# Reshaping a nanobody interface, round by round

The target was the sarcoplasmic reticulum histidine-rich calcium-binding protein from Streptomyces.

Target sequence: MRIRATVAAVTGALALSALAVPAAQADGGFGDTRITKVVVDGDNKVSVGISSPKTITVSVTATDDSGILGAEEFSLEGPDYGYFSTGKPTCKASSSTTSTCTASVLVDPKVDMLSNANAGTWYVSAWIDAKDDDYIWKDKAGSFQFQRASQLTVNASPEPVKKGRTITVTGKLSRANWETLKYAGYTNQSVNLQFRKKDSNTYSTLKTIKSNSTGNLSTTVTASTDGYFRYSFAGTTTTPAINAAGDFVDVQ

Starting nanobody, numbered sequentially along the chain: QVKLEESGGGLVQAGGSLRLSCAASERLSDTDFVAWFRQAPGAEREFVAVIRLRFGKTYYADSVKGRFTISRDNAKVTVYLQMNNLKREDTAVYFCAVKTSNGVGAKPEQYDYWGQGTQVTVSS

A model of the two together, with the target as the first chain:
Amino acid sequence: MRIRATVAAVTGALALSALAVPAAQADGGFGDTRITKVVVDGDNKVSVGISSPKTITVSVTATDDSGILGAEEFSLEGPDYGYFSTGKPTCKASSSTTSTCTASVLVDPKVDMLSNANAGTWYVSAWIDAKDDDYIWKDKAGSFQFQRASQLTVNASPEPVKKGRTITVTGKLSRANWETLKYAGYTNQSVNLQFRKKDSNTYSTLKTIKSNSTGNLSTTVTASTDGYFRYSFAGTTTTPAINAAGDFVDVQ
Amino acid sequence: QVKLEESGGGLVQAGGSLRLSCAASERLSDTDFVAWFRQAPGAEREFVAVIRLRFGKTYYADSVKGRFTISRDNAKVTVYLQMNNLKREDTAVYFCAVKTSNGVGAKPEQYDYWGQGTQVTVSS
Repeated sequence: MRIRATVAAVTGALALSALAVPAAQADGGFGDTRITKVVVDGDNKVSVGISSPKTITVSVTATDDSGILGAEEFSLEGPDYGYFSTGKPTCKASSSTTSTCTASVLVDPKVDMLSNANAGTWYVSAWIDAKDDDYIWKDKAGSFQFQRASQLTVNASPEPVKKGRTITVTGKLSRANWETLKYAGYTNQSVNLQFRKKDSNTYSTLKTIKSNSTGNLSTTVTASTDGYFRYSFAGTTTTPAINAAGDFVDVQ
Repeated sequence: QVKLEESGGGLVQAGGSLRLSCAASERLSDTDFVAWFRQAPGAEREFVAVIRLRFGKTYYADSVKGRFTISRDNAKVTVYLQMNNLKREDTAVYFCAVKTSNGVGAKPEQYDYWGQGTQVTVSS
């Protein structure tokens, strides 16, 4: 336990402790230690499926005139009592005043008993020590999205099809259900139907439709030229963006 | 093997207070979670409160928030549940549990060691 402050009276059930403050729900610090950046997995998004473990990597950059000594394990907090602690951070200096401290934690959907309500915005709590015994503690030093992994399919038929005839484009949008450990349809979500010509690398949006009560997608378009259809989902705070692989249609 | 022993249960009038204790047979790790769960007759175990031993970070079920306080004794590895303004619906067997792995702390299946329970009965 690190000893930084003592709080009298209200927490009298706490025995003598060098750090006898109420649970650290407010920021704290001493001196000129500052946190300047927090990044989780490079892009502040973590996607977890139904089987494969996922390593979450947390990087915290901090400054102090004396330089950075180290960091305590970072805490990750989210909805529905979500909580992870990283391993011990390793700090690497980029200057005499600045270091980036990095740590990881493994999330295993088969072991950690995640609930679907754990998805959403999570916060990083960090405690950083400077070489002159200054420190900073921030309860919400940074944030990231903890997301239920998504899947998206597409099938365009008939193929081949005569120009001017109807193509039916079906698909399914689904996401991990952490409570059942199965993928389940993601209902009532806006999904873009996109098309690119055979010789183009650029998709354009033809229309936007909603996934139905089972996550299924279906719409029609008129056949015009050879190309690829896909569905494209922009994502939500709880579910990552995803594009289906293109499905080629030969128009005659 | 860690053994857990709850104490401090009993009969109390509505509006009253009780303080439960959970004593571990050996020192717990700073990274462990210690929780209180409760089980009313015919119901499933329900989450009440949890504390992460490092820095004393706490979480509460909505039904007890503001009335119950979970705390720890840093020197002796004892965890407490102070229960104030008790209501009839708080009547249950209260269990202490320890979780040594990361993850969500509100599900009974996540907890590795359990106490025997202590009865709390709130009379009208």

Every structure and binding outcome here was computed, and none was measured in an experiment.

## CDR2 and CDR3 at the target's strands

Round 1 introduced R52M, giving what was likely a poorer binder than the starting baseline. In CDR2, Arg52 had hydrogen-bonded to target Tyr83 and Ser85 and rested against Tyr83. Methionine cannot donate such bonds, but the variant had no reliable pose, so the cause remained uncertain.

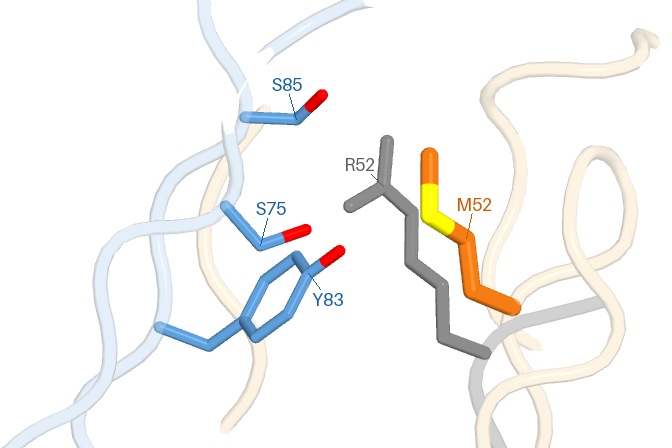
R52M near target Ser75, Tyr83 and Ser85, with the old side chain gray, the new one orange and target residues blue. In every panel, a dashed line is a polar contact in that particular model; a bond that most other predictions lack is treated as absent in the text.

After V104N+G105L+E109Q in round 2, the interface was plausibly far more stable, and this design became the baseline. In a shifted pose, CDR3's Asn104 traded valine's packing on target Tyr81 for a hydrogen bond to the Asp80 backbone. Where Gly105 had only grazed target Tyr81, Leu105 paired backbones with it and packed against both Tyr81 and Tyr83. Gln109 kept glutamate's contact with target Met113. No single replacement could yet take the credit.

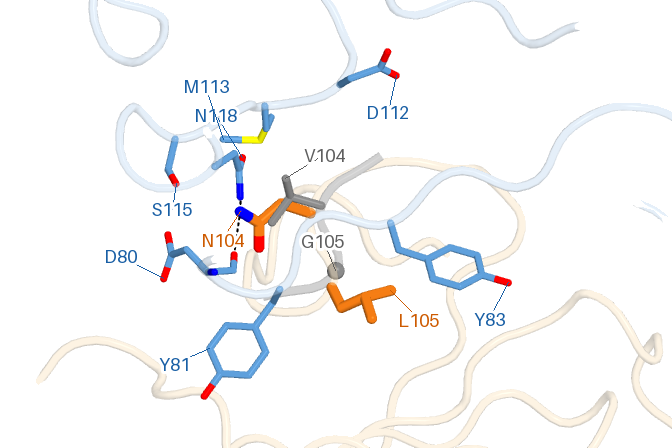
V104N and G105L near target Asp80, Tyr81 and Tyr83.

With K57H+G103K+N104Y in round 3, binding was expected to weaken. His57 in CDR2 lost lysine's salt bridges to target Glu77 and Asp139. Lys103 formed one with target Asp112, and Tyr104 left Asp80 to pack on Phe84, Asp112 and Leu114. The pose moved, and Leu105 lost its backbone bond to target Tyr81, suggesting that the new contacts came at the expense of the loop's alignment.

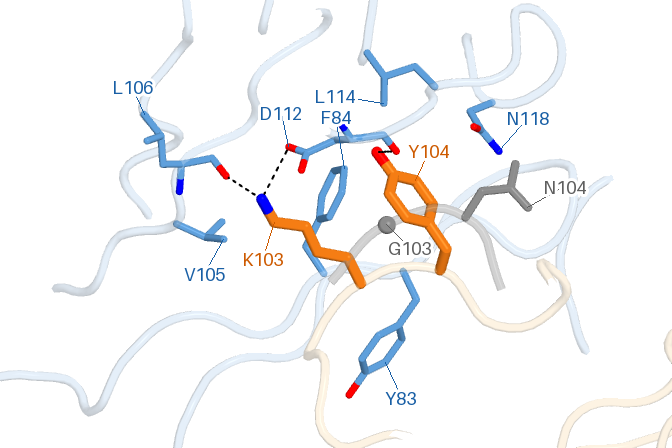
N104Y and G103K near target Tyr83, Phe84, Asp112 and Leu114.

Round 4 tried G103I alone, and binding dropped in the model. Isoleucine kept glycine's backbone bond to target Tyr83 and added packing on Phe84, Asp112 and Leu114. However, binder Arg52 lost its bond to target Ser85, and Gln110 lost its contacts with Val111 and Asp112. A bulky side chain here may have disturbed how the rest of the binder sat.

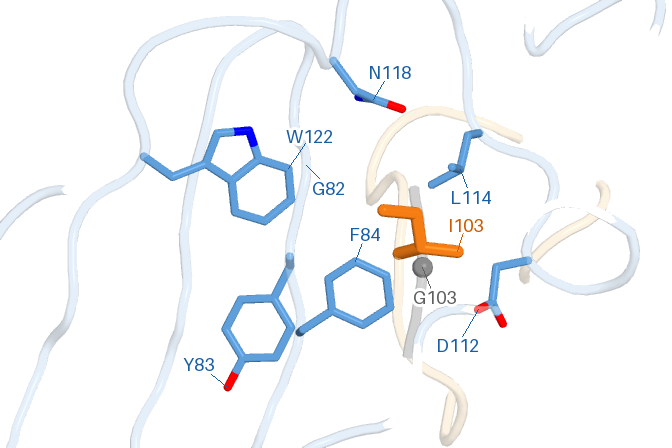
G103I near target Tyr83, Phe84, Asp112 and Leu114.

## CDR3 at Met113 and Tyr83

The sequence containing Q110L, in round 5, was predicted to bind more tightly and became the baseline. Gln110 had hydrogen-bonded to the backbone of target Val111 and packed on Asp112 and Met113. Leucine kept only the Met113 contact, while binder Phe55 gained packing on target Trp137. A nonpolar partner may have suited methionine better, since burying an amide means stripping away its water.

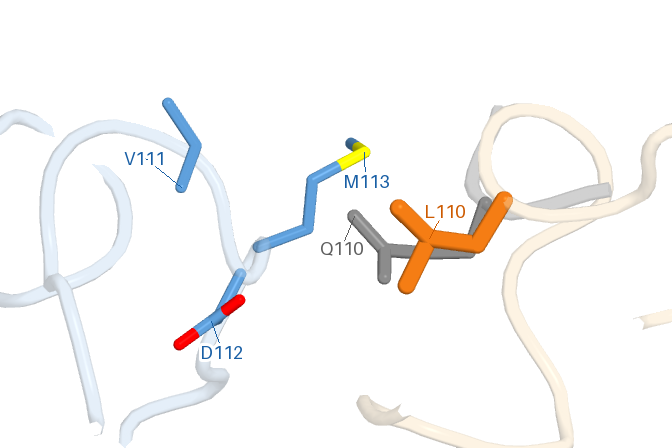
Q110L near target Val111, Asp112 and Met113.

Round 6 reverted one position with L105G, likely making a far poorer binder than the baseline. Glycine retained the backbone bond to target Tyr81 but lost leucine's packing on Tyr83. The pose shifted, and Asn104 stopped packing on target Tyr81. This pointed to the leucine side chain as a major contributor in round 2, probably by covering the aromatic ring and steadying the loop.

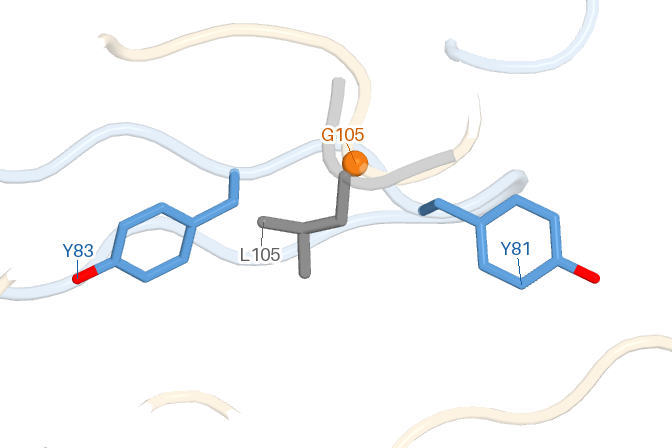
L105G beside target Tyr81 and Tyr83.

## CDR2 and the acidic surface

After K57Q in round 7, the interface was plausibly as stable as before, and the baseline stayed. Lysine's salt bridges to target Glu77 and Asp139 gave way to a hydrogen bond with Glu77, in a shifted pose. The positive charge seemed dispensable, perhaps because water competes well with surface salt bridges.

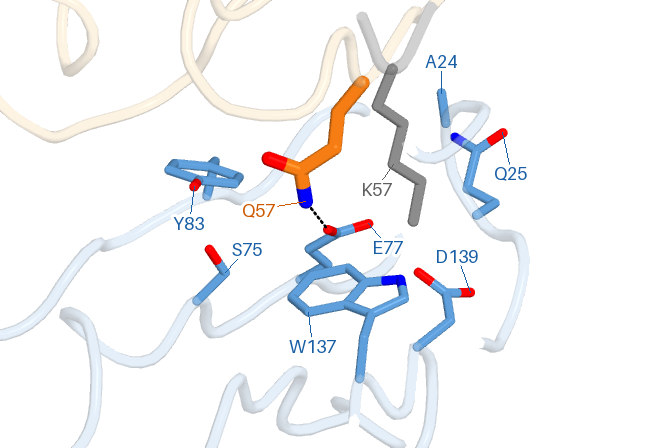
K57Q near target Gln25, Glu77 and Asp139.

With R52N in round 8, binding was expected to stay about the same, so arginine was retained. Arg52 had been bonding to target Ser75 and Tyr83, whereas asparagine only brushed Tyr83. The pose adjusted, and binder Arg54 gained packing on target Glu72. Arginine's bonds were apparently not essential, so their loss alone could not explain round 1.

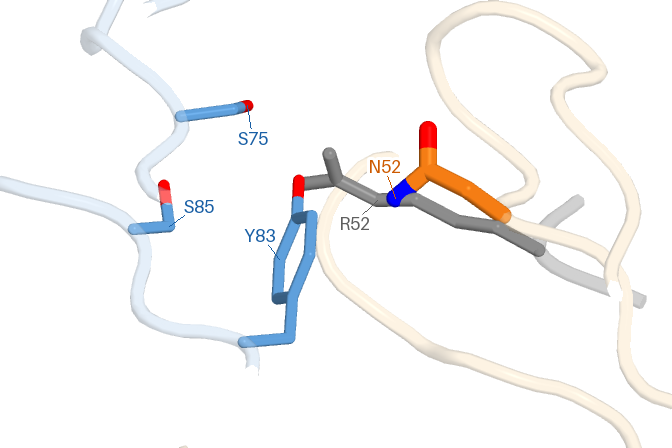
R52N near target Ser75, Tyr83 and Ser85.

Round 9 tried F55H, and modelled binding rose, making this the baseline. Phenylalanine had packed on target Trp127 and Trp137. Histidine kept the Trp127 contact and added a hydrogen bond to Glu72. Its flat, polar ring plausibly suited a site where an aromatic residue and an acid lie close together.

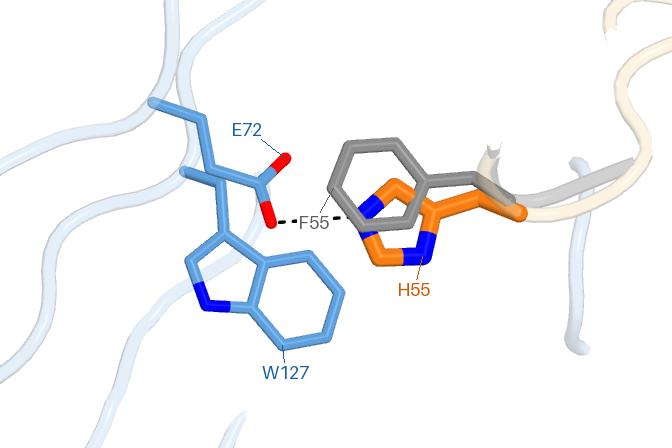
F55H near target Glu72 and Trp127, with the old binder laid onto the new pose.

The sequence containing R52D+H55G+A106R, in round 10, was predicted to bind more loosely. Asp52 lost arginine's hydrogen bonds, and Gly55 made no lasting contact with the target. In CDR3, Arg106 kept alanine's packing on target Tyr81 and added a salt bridge to Asp80, and the pose moved. Losing the histidine or bringing an acid toward this acidic surface could each have hurt.

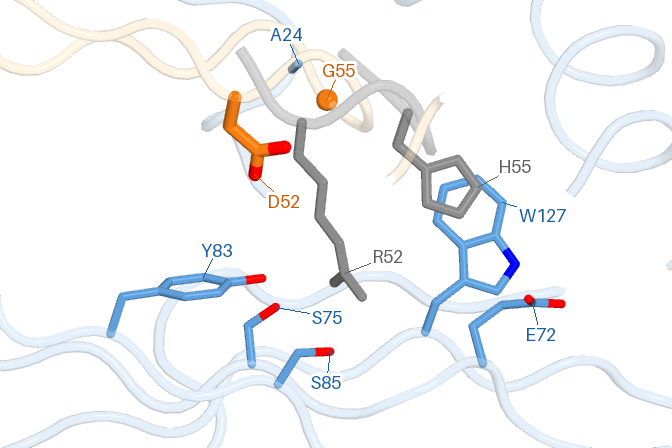
H55G and R52D near target Glu72, Ser75, Tyr83 and Trp127.

In round 11, H55T likely made a poorer binder than the baseline. Threonine lost both the bond to target Glu72 and the packing on Trp127, only skimming Gln25 in a shifted pose. Polarity alone seemed insufficient, and the site probably needed a ring's reach and flat face.

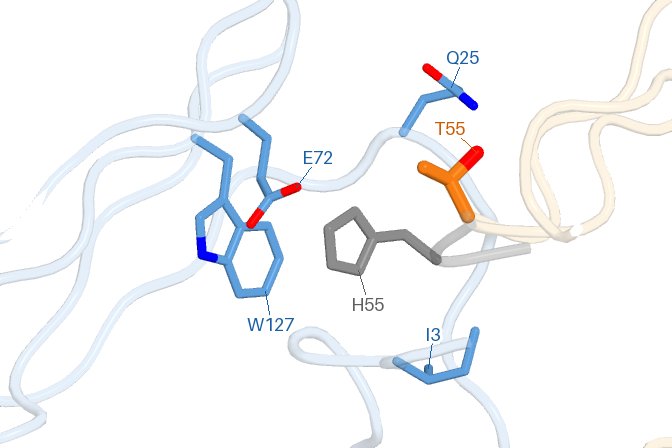
H55T near target Gln25, Glu72 and Trp127.

## The loops around Tyr81 to Ser85

After G56D+N102S+G103Y in round 12, the interface was plausibly less stable. Like glycine before it, Asp56 in CDR2 contributed little contact, just grazing target Ala24. Ser102 preserved asparagine's contacts with target Phe84 and Ser85 and added packing on Tyr83. Tyr103 engaged target Phe84 and Asp112 but lost the backbone bond to Tyr83. The result fitted a preference for glycine at 103, though the other replacements could have contributed.

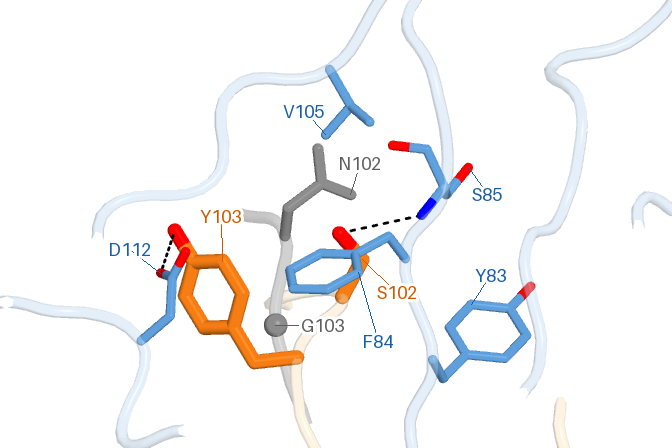
N102S and G103Y near target Tyr83, Phe84, Ser85 and Asp112.

With R52F+N102M+L105I in round 13, binding was expected to weaken greatly. Phe52 still packed on target Tyr83 but lost arginine's hydrogen bonds, and Met102 kept its packing but lost the bond to the target's Ser85 backbone. Ile105 retained leucine's contacts and added packing on target Tyr81. The pose shifted, and binder His55 lost both Glu72 and Trp127. These losses together may have explained the drop, but no single replacement could be blamed.

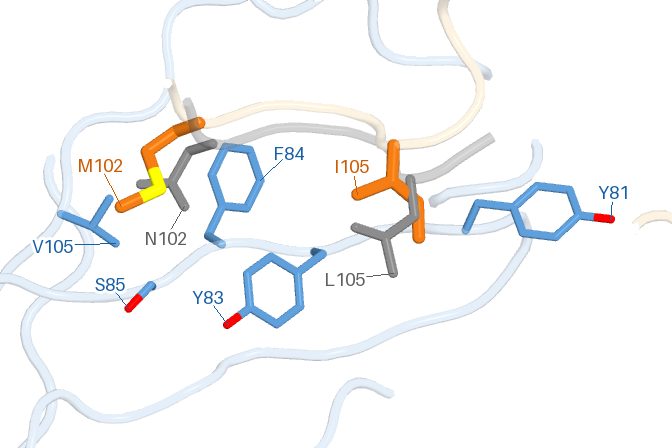
N102M and L105I near target Tyr81, Tyr83, Phe84 and Ser85.

Round 14 tried the reversion N104V, and modelled binding held steady, leaving the baseline in place. Valine gave up the bond to the target's Asp80 backbone and made only glancing contacts, including with Tyr81. Binder Gly103 lost its backbone bond to target Tyr83, while Lys107 gained a hydrogen bond to Ser115. Asn104 therefore seemed a minor part of the gain in round 2.

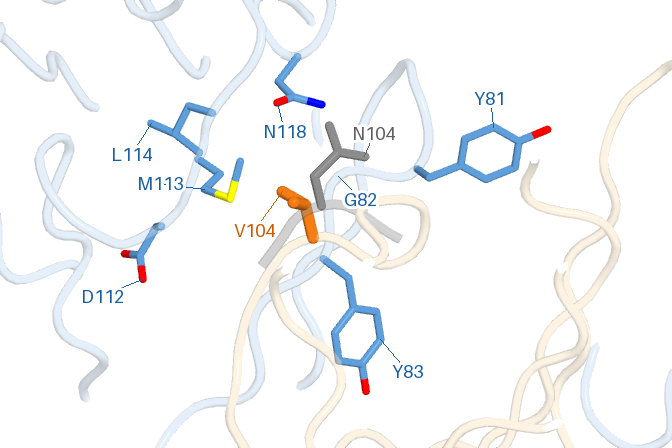
N104V near target Tyr81, Tyr83, Asp112 and Met113.

The sequence containing N102Q, in round 15, was predicted to bind about as tightly and was not carried forward. Glutamine reproduced asparagine's packing on target Phe84 and Ser85 and its bond to the Ser85 backbone. The site apparently had room for a longer amide.

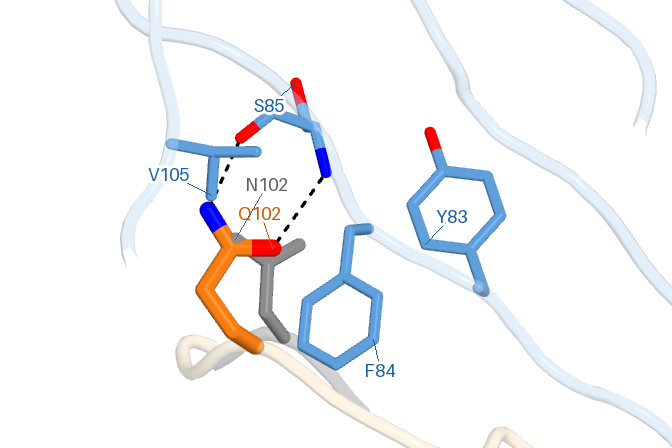
N102Q near target Phe84 and Ser85.

In round 16, Y59W was likely on par with the baseline, which stayed. In CDR2, Tyr59 had packed on and hydrogen-bonded to target Glu77. Tryptophan lost the bond but extended the packing to Tyr81 and Tyr83 in a shifted pose, plausibly an even trade.

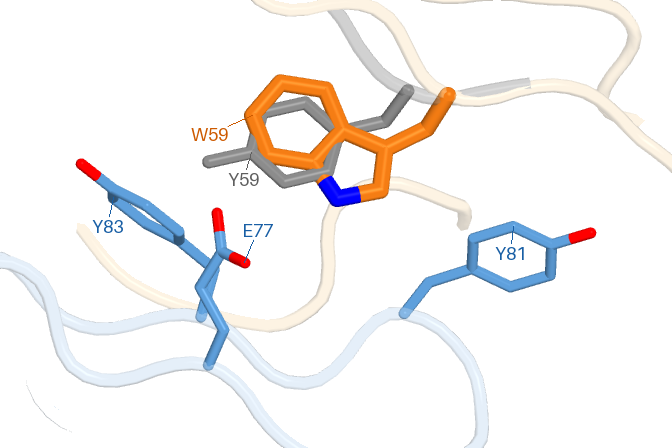
Y59W near target Glu77, Tyr81 and Tyr83.

## What this target wants from a binder

The best design came from round 9 and carried F55H+V104N+G105L+E109Q+Q110L. It was predicted to bind far better than the starting nanobody, with a confidently modelled interface.

Final sequence: QVKLEESGGGLVQAGGSLRLSCAASERLSDTDFVAWFRQAPGAEREFVAVIRLRHGKTYYADSVKGRFTISRDNAKVTVYLQMNNLKREDTAVYFCAVKTSNGNLAKPQLYDYWGQGTQVTVSS

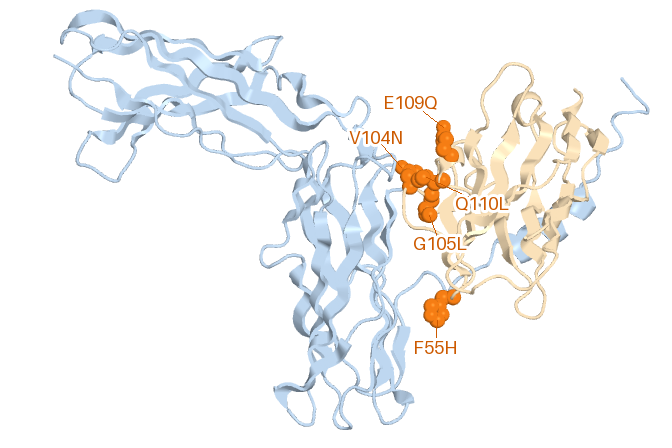
The final complex, with the target pale blue, the binder pale orange and the side chains that differ from the start as orange spheres.

The predictions favored an interface centred on target Tyr81 and Tyr83, with binder Phe47 and Ala106 against the first and Phe33 and Arg52 against the second. Leu105 had the clearest support, bonding to the Tyr81 backbone while covering Tyr83. Beside it, the predictions favored glycine at binder position 103 and accepted either amide at 102, facing the target's Ser85 backbone. Toward the edges, they favored histidine at 55, between target Glu72 and Trp127, and nonpolar leucine at 110, against Met113.

There was more latitude at binder positions 57, 59 and 104, where glutamine, tryptophan and valine, respectively, left predicted binding about the same. Position 52 accepted arginine or neutral, polar asparagine. The predictions argued against methionine at 52, a small side chain at 55, bulk at 103 and, most strongly among single replacements, removing the side chain at 105. Added contacts or salt bridges did not by themselves signal better predicted binding, particularly when existing contacts were lost elsewhere.